User: The target is a GNAT family acetyltransferase from Lactobacillales.

Target sequence: MLGGKPLQIITKINYPISIQQFLKLYKTANFVQGKWHDDPTRLQAMLDNTQLTVSLWDGPSLIGLARCLTDFEYTCYLSEIVVHPDYRGRHLGERLIHQIRAYLGNRVSLILRADHSAIGFYSKIGLTRVNNLFRIHREA

Starting antibody Fv, numbered sequentially along each chain: VH: QVQLVQSGAEVKKPGASVKVSCKAFGYTFTDYFIHWVRQAPGQGLEWVGWIVPESGLTNYAQKFQGRVTMTRDTSISTAYMELSRLRSDDTAVYYCARTDRRRMAFEIWGQGTMVTVSS VL: DIQMTQSPSSVSASVGDRVTIACRASESINPKLNWYQQRPGKAPQLLIYAASKLASGVPSRFSGSGSGTDFTLTINSLQPEDFATYYCQQNLPGHMTFGGGTKLEIK

Reply: All structures and outcomes here are predictions, not measurements, and real binding may differ.

User: The first step makes heavy-chain D31→R and S55→T with light-chain N30→K and H95→D. What happens?

Reply: Predicted binding is stronger, and this becomes the template, the design that further changes build on. Heavy-chain T55 keeps serine's hydrogen bond to the target's A102 backbone, while R31 rests against target R107 despite their like charges. Light-chain K30 newly reaches target D48 and bonds to its backbone, whereas D95 gives up most of histidine's contact with target Y15 and P16. The longer side chains at 30 and 31 may help, but no single change can be credited.

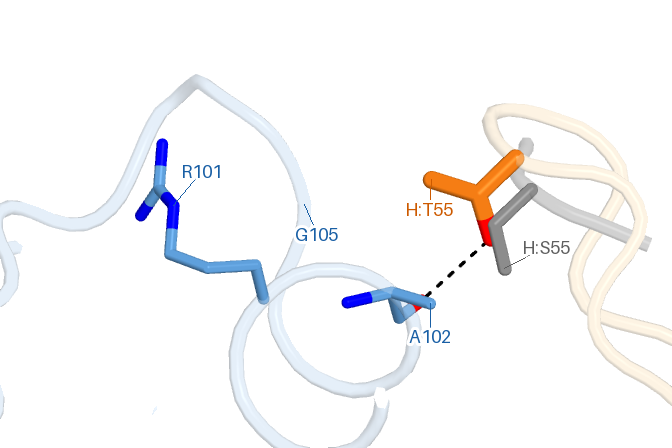
Heavy-chain S55→T, with the old side chain gray, the new one orange, and target R101, A102 and G105 blue. Each close-up shows one of several predicted models, with close polar atoms joined by dashes; some don't hold up in repeat predictions, and the text doesn't count them.

User: What about heavy-chain E54→Y and R102→F?

Reply: This is a far poorer predicted binder. In the template, heavy-chain E54 lies against target G105 and bonds to the N106 backbone, while heavy-chain R102 meets target F72. The variant cannot be placed reliably, so what the new rings do is unknown.

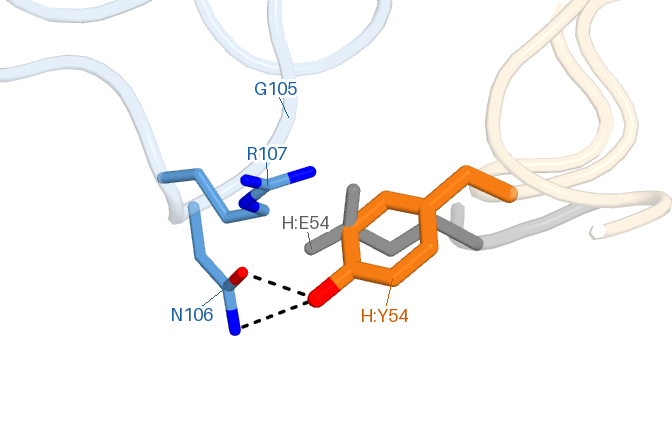
Heavy-chain E54→Y with target G105, N106 and R107.

User: And heavy-chain L57→R with R102→G?

Reply: The modelled interaction gets much weaker, again without a trustworthy structure. Heavy-chain L57 normally covers target A102 and Y103, a largely nonpolar patch that may suit a charge poorly. Glycine also leaves no side chain to meet target F72.

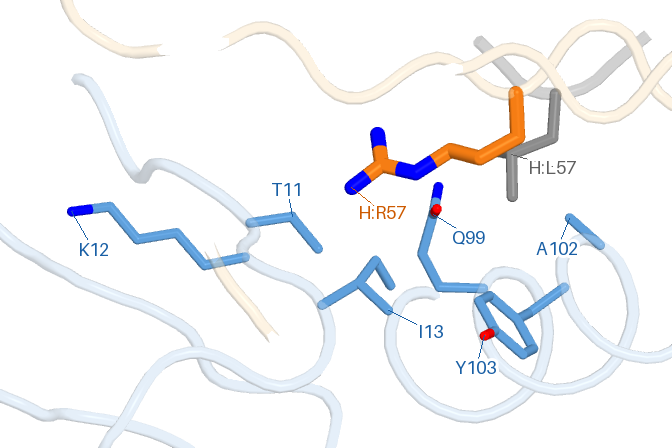
Heavy-chain L57→R with target residues including I13, A102 and Y103.

User: How do heavy-chain E54→T and R101→F fare?

Reply: Predicted binding is much weaker. The shorter heavy-chain T54 loses glutamate's contacts with target G105 and N106. Heavy-chain F101 still touches target F72 and Y103, but loses L104 and every hydrogen bond arginine makes, including one from its own backbone to Y103. Either change could be responsible.

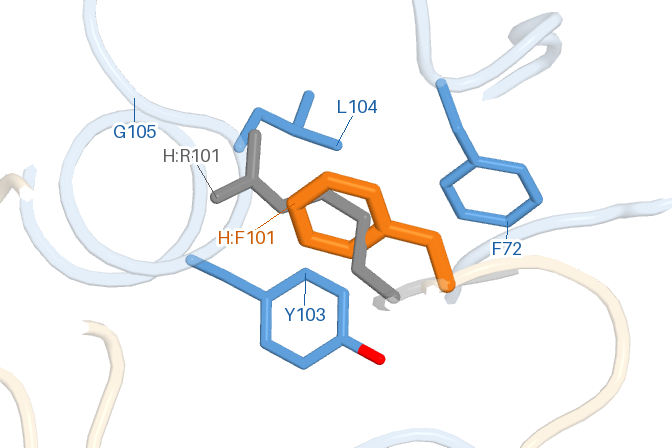
Heavy-chain R101→F with target F72, Y103, L104 and G105.

User: Next come heavy-chain F33→V, R101→M and R102→N.

Reply: They give a poorer predicted binder. Heavy-chain M101 keeps its backbone bond to target Y103, though not arginine's side-chain bonds, and heavy-chain N102 still meets target F72. Heavy-chain V33 hardly reaches target Y103, so losing phenylalanine's ring against that tyrosine is a plausible cost.

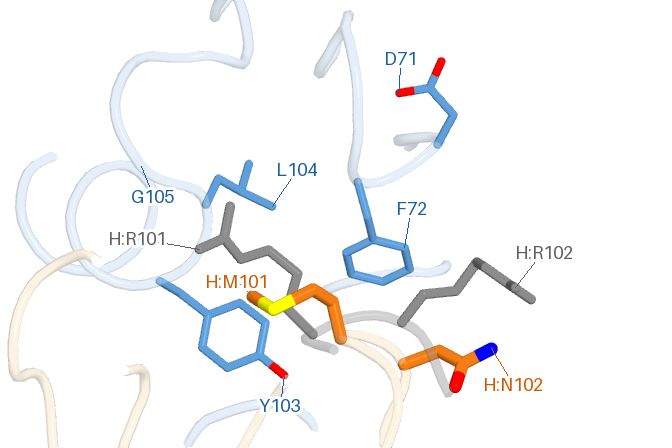
Heavy-chain R101→M and R102→N with target residues including F72, Y103 and L104.

User: What do light-chain L92→Y and P93→S do?

Reply: The modelled interaction gets stronger, and both join the template. Light-chain Y92 sits against target P16, as leucine does, and S93 joins it there, giving up proline's contacts with target N14 and Y103. Light-chain G94 switches its backbone hydrogen bond from target I13 to N14. Removing the rigid proline may let this CDR-L3 loop settle better, and aromatic rings generally pair well with prolines such as P16.

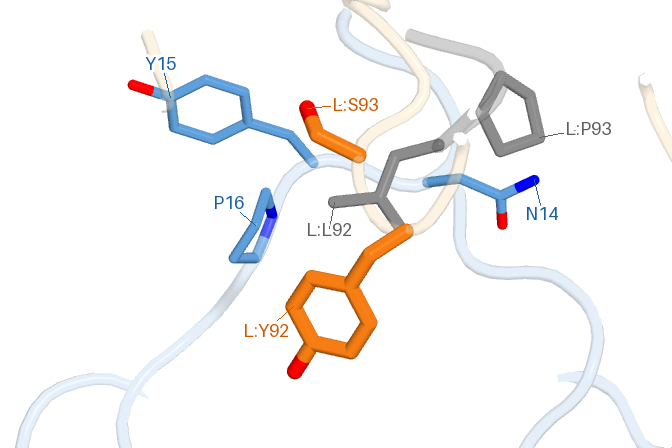
Light-chain L92→Y and P93→S by target N14, Y15 and P16, with the old binder laid onto the new pose.

User: Suppose heavy-chain F33→Y accompanies light-chain K30→W and D95→Y.

Reply: Predicted binding is far weaker. Heavy-chain Y33 adds a hydrogen bond to the target's Y103 backbone, but heavy-chain R101 loses its own backbone bond to that residue. Light-chain W30 loses target D48, while light-chain Y95 gains contact with target K12 and Y15. The losses seem to outweigh the gains.

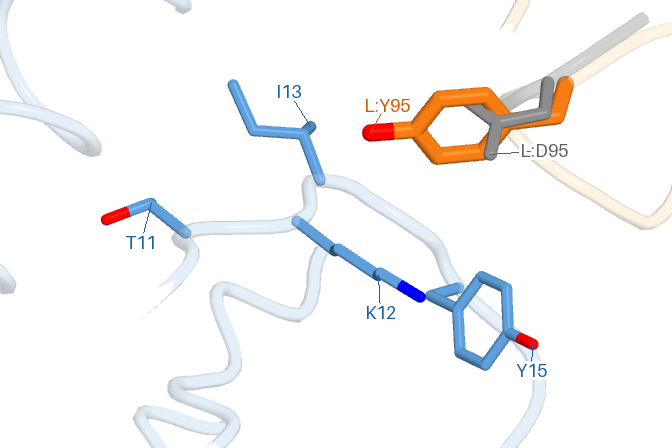
Light-chain D95→Y with target T11, K12, I13 and Y15.

User: And light-chain D95→Y with heavy-chain R31→I, W50→F and R102→N?

Reply: Predicted binding is about the same, so the template stays. Light-chain Y95 lies against target K12 and Y15 and bonds to the I13 backbone. The smaller heavy-chain F50 keeps target Y103 but loses I13, which heavy-chain L57 and N59 now touch. Heavy-chain I31 and N102 preserve contact with target R107 and F72, respectively. This suggests that Y95 alone does not explain the previous step.

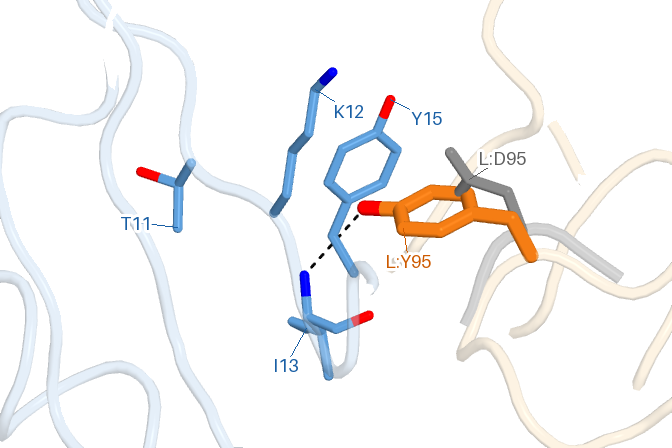
Light-chain D95→Y beside target T11, K12, I13 and Y15.

User: What follows from heavy-chain R102→Y with light-chain Y92→T and S93→K?

Reply: The modelled interaction gets weaker. Heavy-chain Y102 still meets target F72, and light-chain K93 still meets target P16. Light-chain T92, however, no longer holds P16, perhaps because it lacks the reach of leucine or tyrosine.

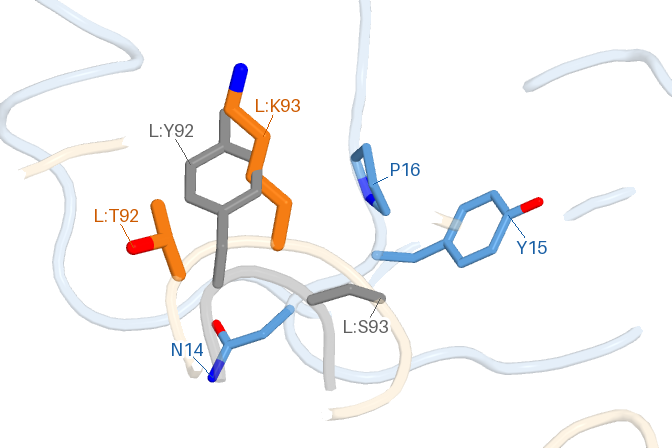
Light-chain Y92→T and S93→K with target N14, Y15 and P16.

User: How about light-chain K30→R and S93→P?

Reply: The result is a poorer predicted binder. Light-chain R30 stays against target D48 and adds a bond to the L47 backbone, but the restored proline only grazes target P16 and N14. That fits the idea that proline restricts this loop, although arginine may share the blame.

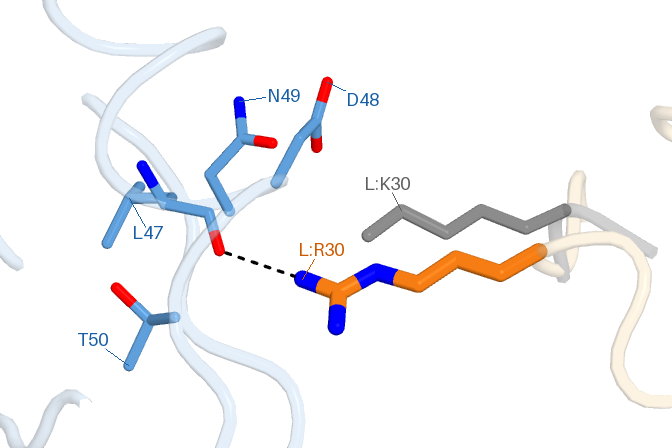
Light-chain K30→R with target L47, D48, N49 and T50.

User: What happens with heavy-chain D100→T and R101→P plus light-chain N91→D?

Reply: This is a better predicted binder and becomes the template. Heavy-chain P101 keeps contact with target F72 and the backbone bond to Y103, so arginine's side-chain bonds appear dispensable here. Neither heavy-chain position 100 nor light-chain position 91 consistently touches the target, before or after. The contacts do not explain the gain, though proline might steady the CDR-H3 loop.

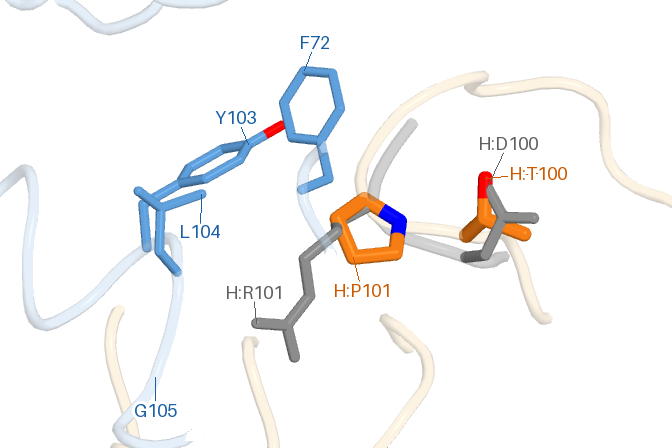
Heavy-chain D100→T and R101→P with target F72, Y103, L104 and G105.

User: And heavy-chain L57→F with light-chain Y92→R?

Reply: The modelled interaction is essentially unchanged, and neither is kept. Heavy-chain F57 extends leucine's footprint to target I13 and Q99. Light-chain R92 retains target P16 and bonds to the N14 backbone, but light-chain S93 leaves P16 and the G94 bond returns to target I13. A wider contact area brings no clear benefit here.

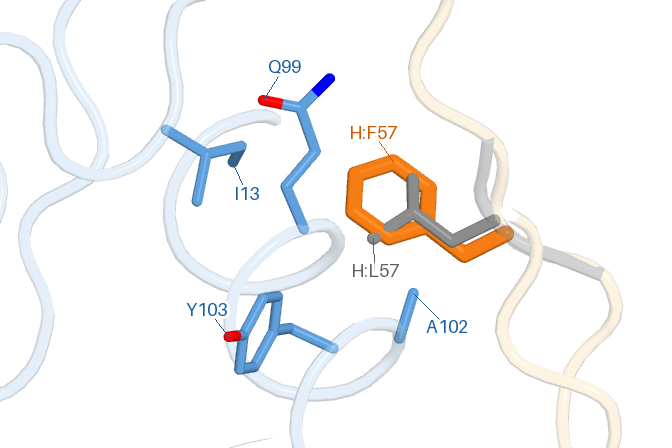
Heavy-chain L57→F with target I13, Q99, A102 and Y103.

User: What of heavy-chain L57→S, P101→M and R102→L with light-chain K30→D?

Reply: They make a much poorer predicted binder. Heavy-chain M101 and L102 both keep target F72, but the small heavy-chain S57 loses target Y103. Light-chain D30 loses target D48, plausibly because it is shorter than lysine and shares that residue's negative charge.

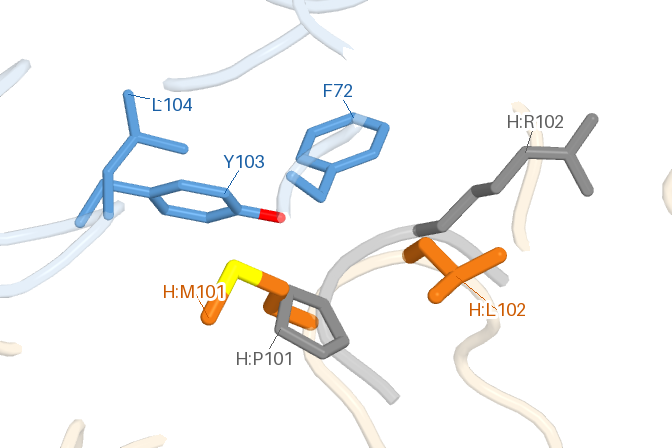
Heavy-chain P101→M and R102→L with target F72, Y103 and L104.

User: How does heavy-chain F33→E with light-chain S93→T turn out?

Reply: Predicted binding is much weaker. Heavy-chain E33 touches target Y103 and hydrogen-bonds to it, but heavy-chain P101 loses both target F72 and its backbone bond to Y103. Light-chain T93 keeps target P16 while light-chain Y92 loses it. A charge in place of the nonpolar ring may unsettle the packing around Y103.

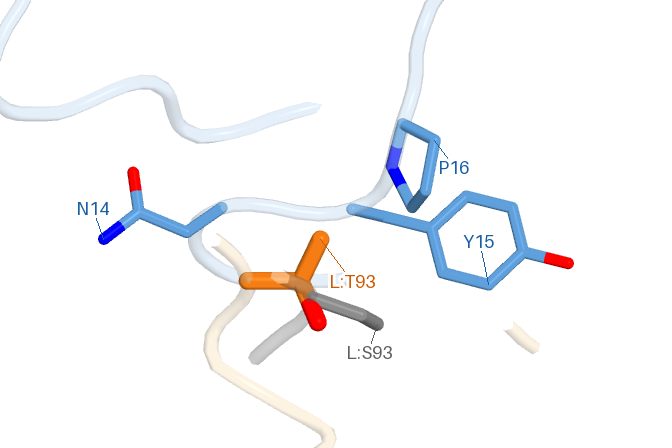
Light-chain S93→T with target N14, Y15 and P16.

User: Which design comes out best overall?

Reply: The template from the eleventh step, a far better predicted binder than the start, with a confidently modelled interface. It carries heavy-chain D31→R, S55→T, D100→T and R101→P, and light-chain N30→K, N91→D, L92→Y, P93→S and H95→D.

Its sequence: VH: QVQLVQSGAEVKKPGASVKVSCKAFGYTFTRYFIHWVRQAPGQGLEWVGWIVPETGLTNYAQKFQGRVTMTRDTSISTAYMELSRLRSDDTAVYYCARTTPRRMAFEIWGQGTMVTVSS VL: DIQMTQSPSSVSASVGDRVTIACRASESIKPKLNWYQQRPGKAPQLLIYAASKLASGVPSRFSGSGSGTDFTLTINSLQPEDFATYYCQQDYSGDMTFGGGTKLEIK

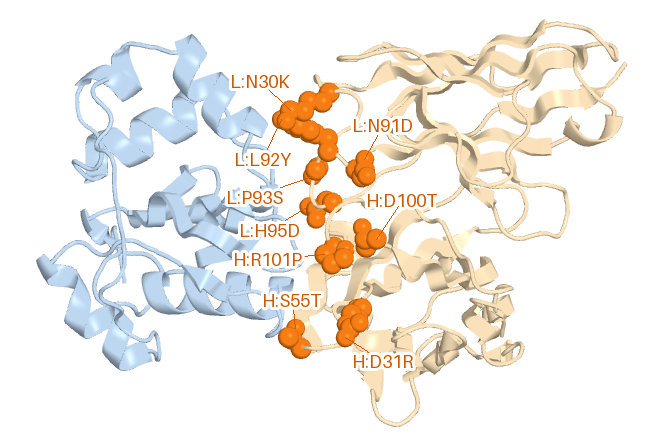
The final complex, with the target pale blue, the binder pale orange and side chains that differ from the start as orange spheres.

User: What does this target want from a binder?

Reply: The predictions favor nonpolar side chains around target Y103, supplied by heavy-chain F33, W50 and L57. They also favor hydrogen bonds nearby: heavy-chain E54 and T55 to the backbone of target N106 and A102, and the backbone of heavy-chain P101 to Y103. Heavy-chain position 102 reaches target F72 with varied side chains. In the light chain, they favor K30 against target D48, and a large residue at 92 with serine at 93 against target P16.

They disfavor replacing heavy-chain F33 or E54 or light-chain K30, placing a charged or small polar residue at heavy-chain 57, and restoring proline at light-chain 93. Because every step combines changes, these preferences for individual positions remain inferences.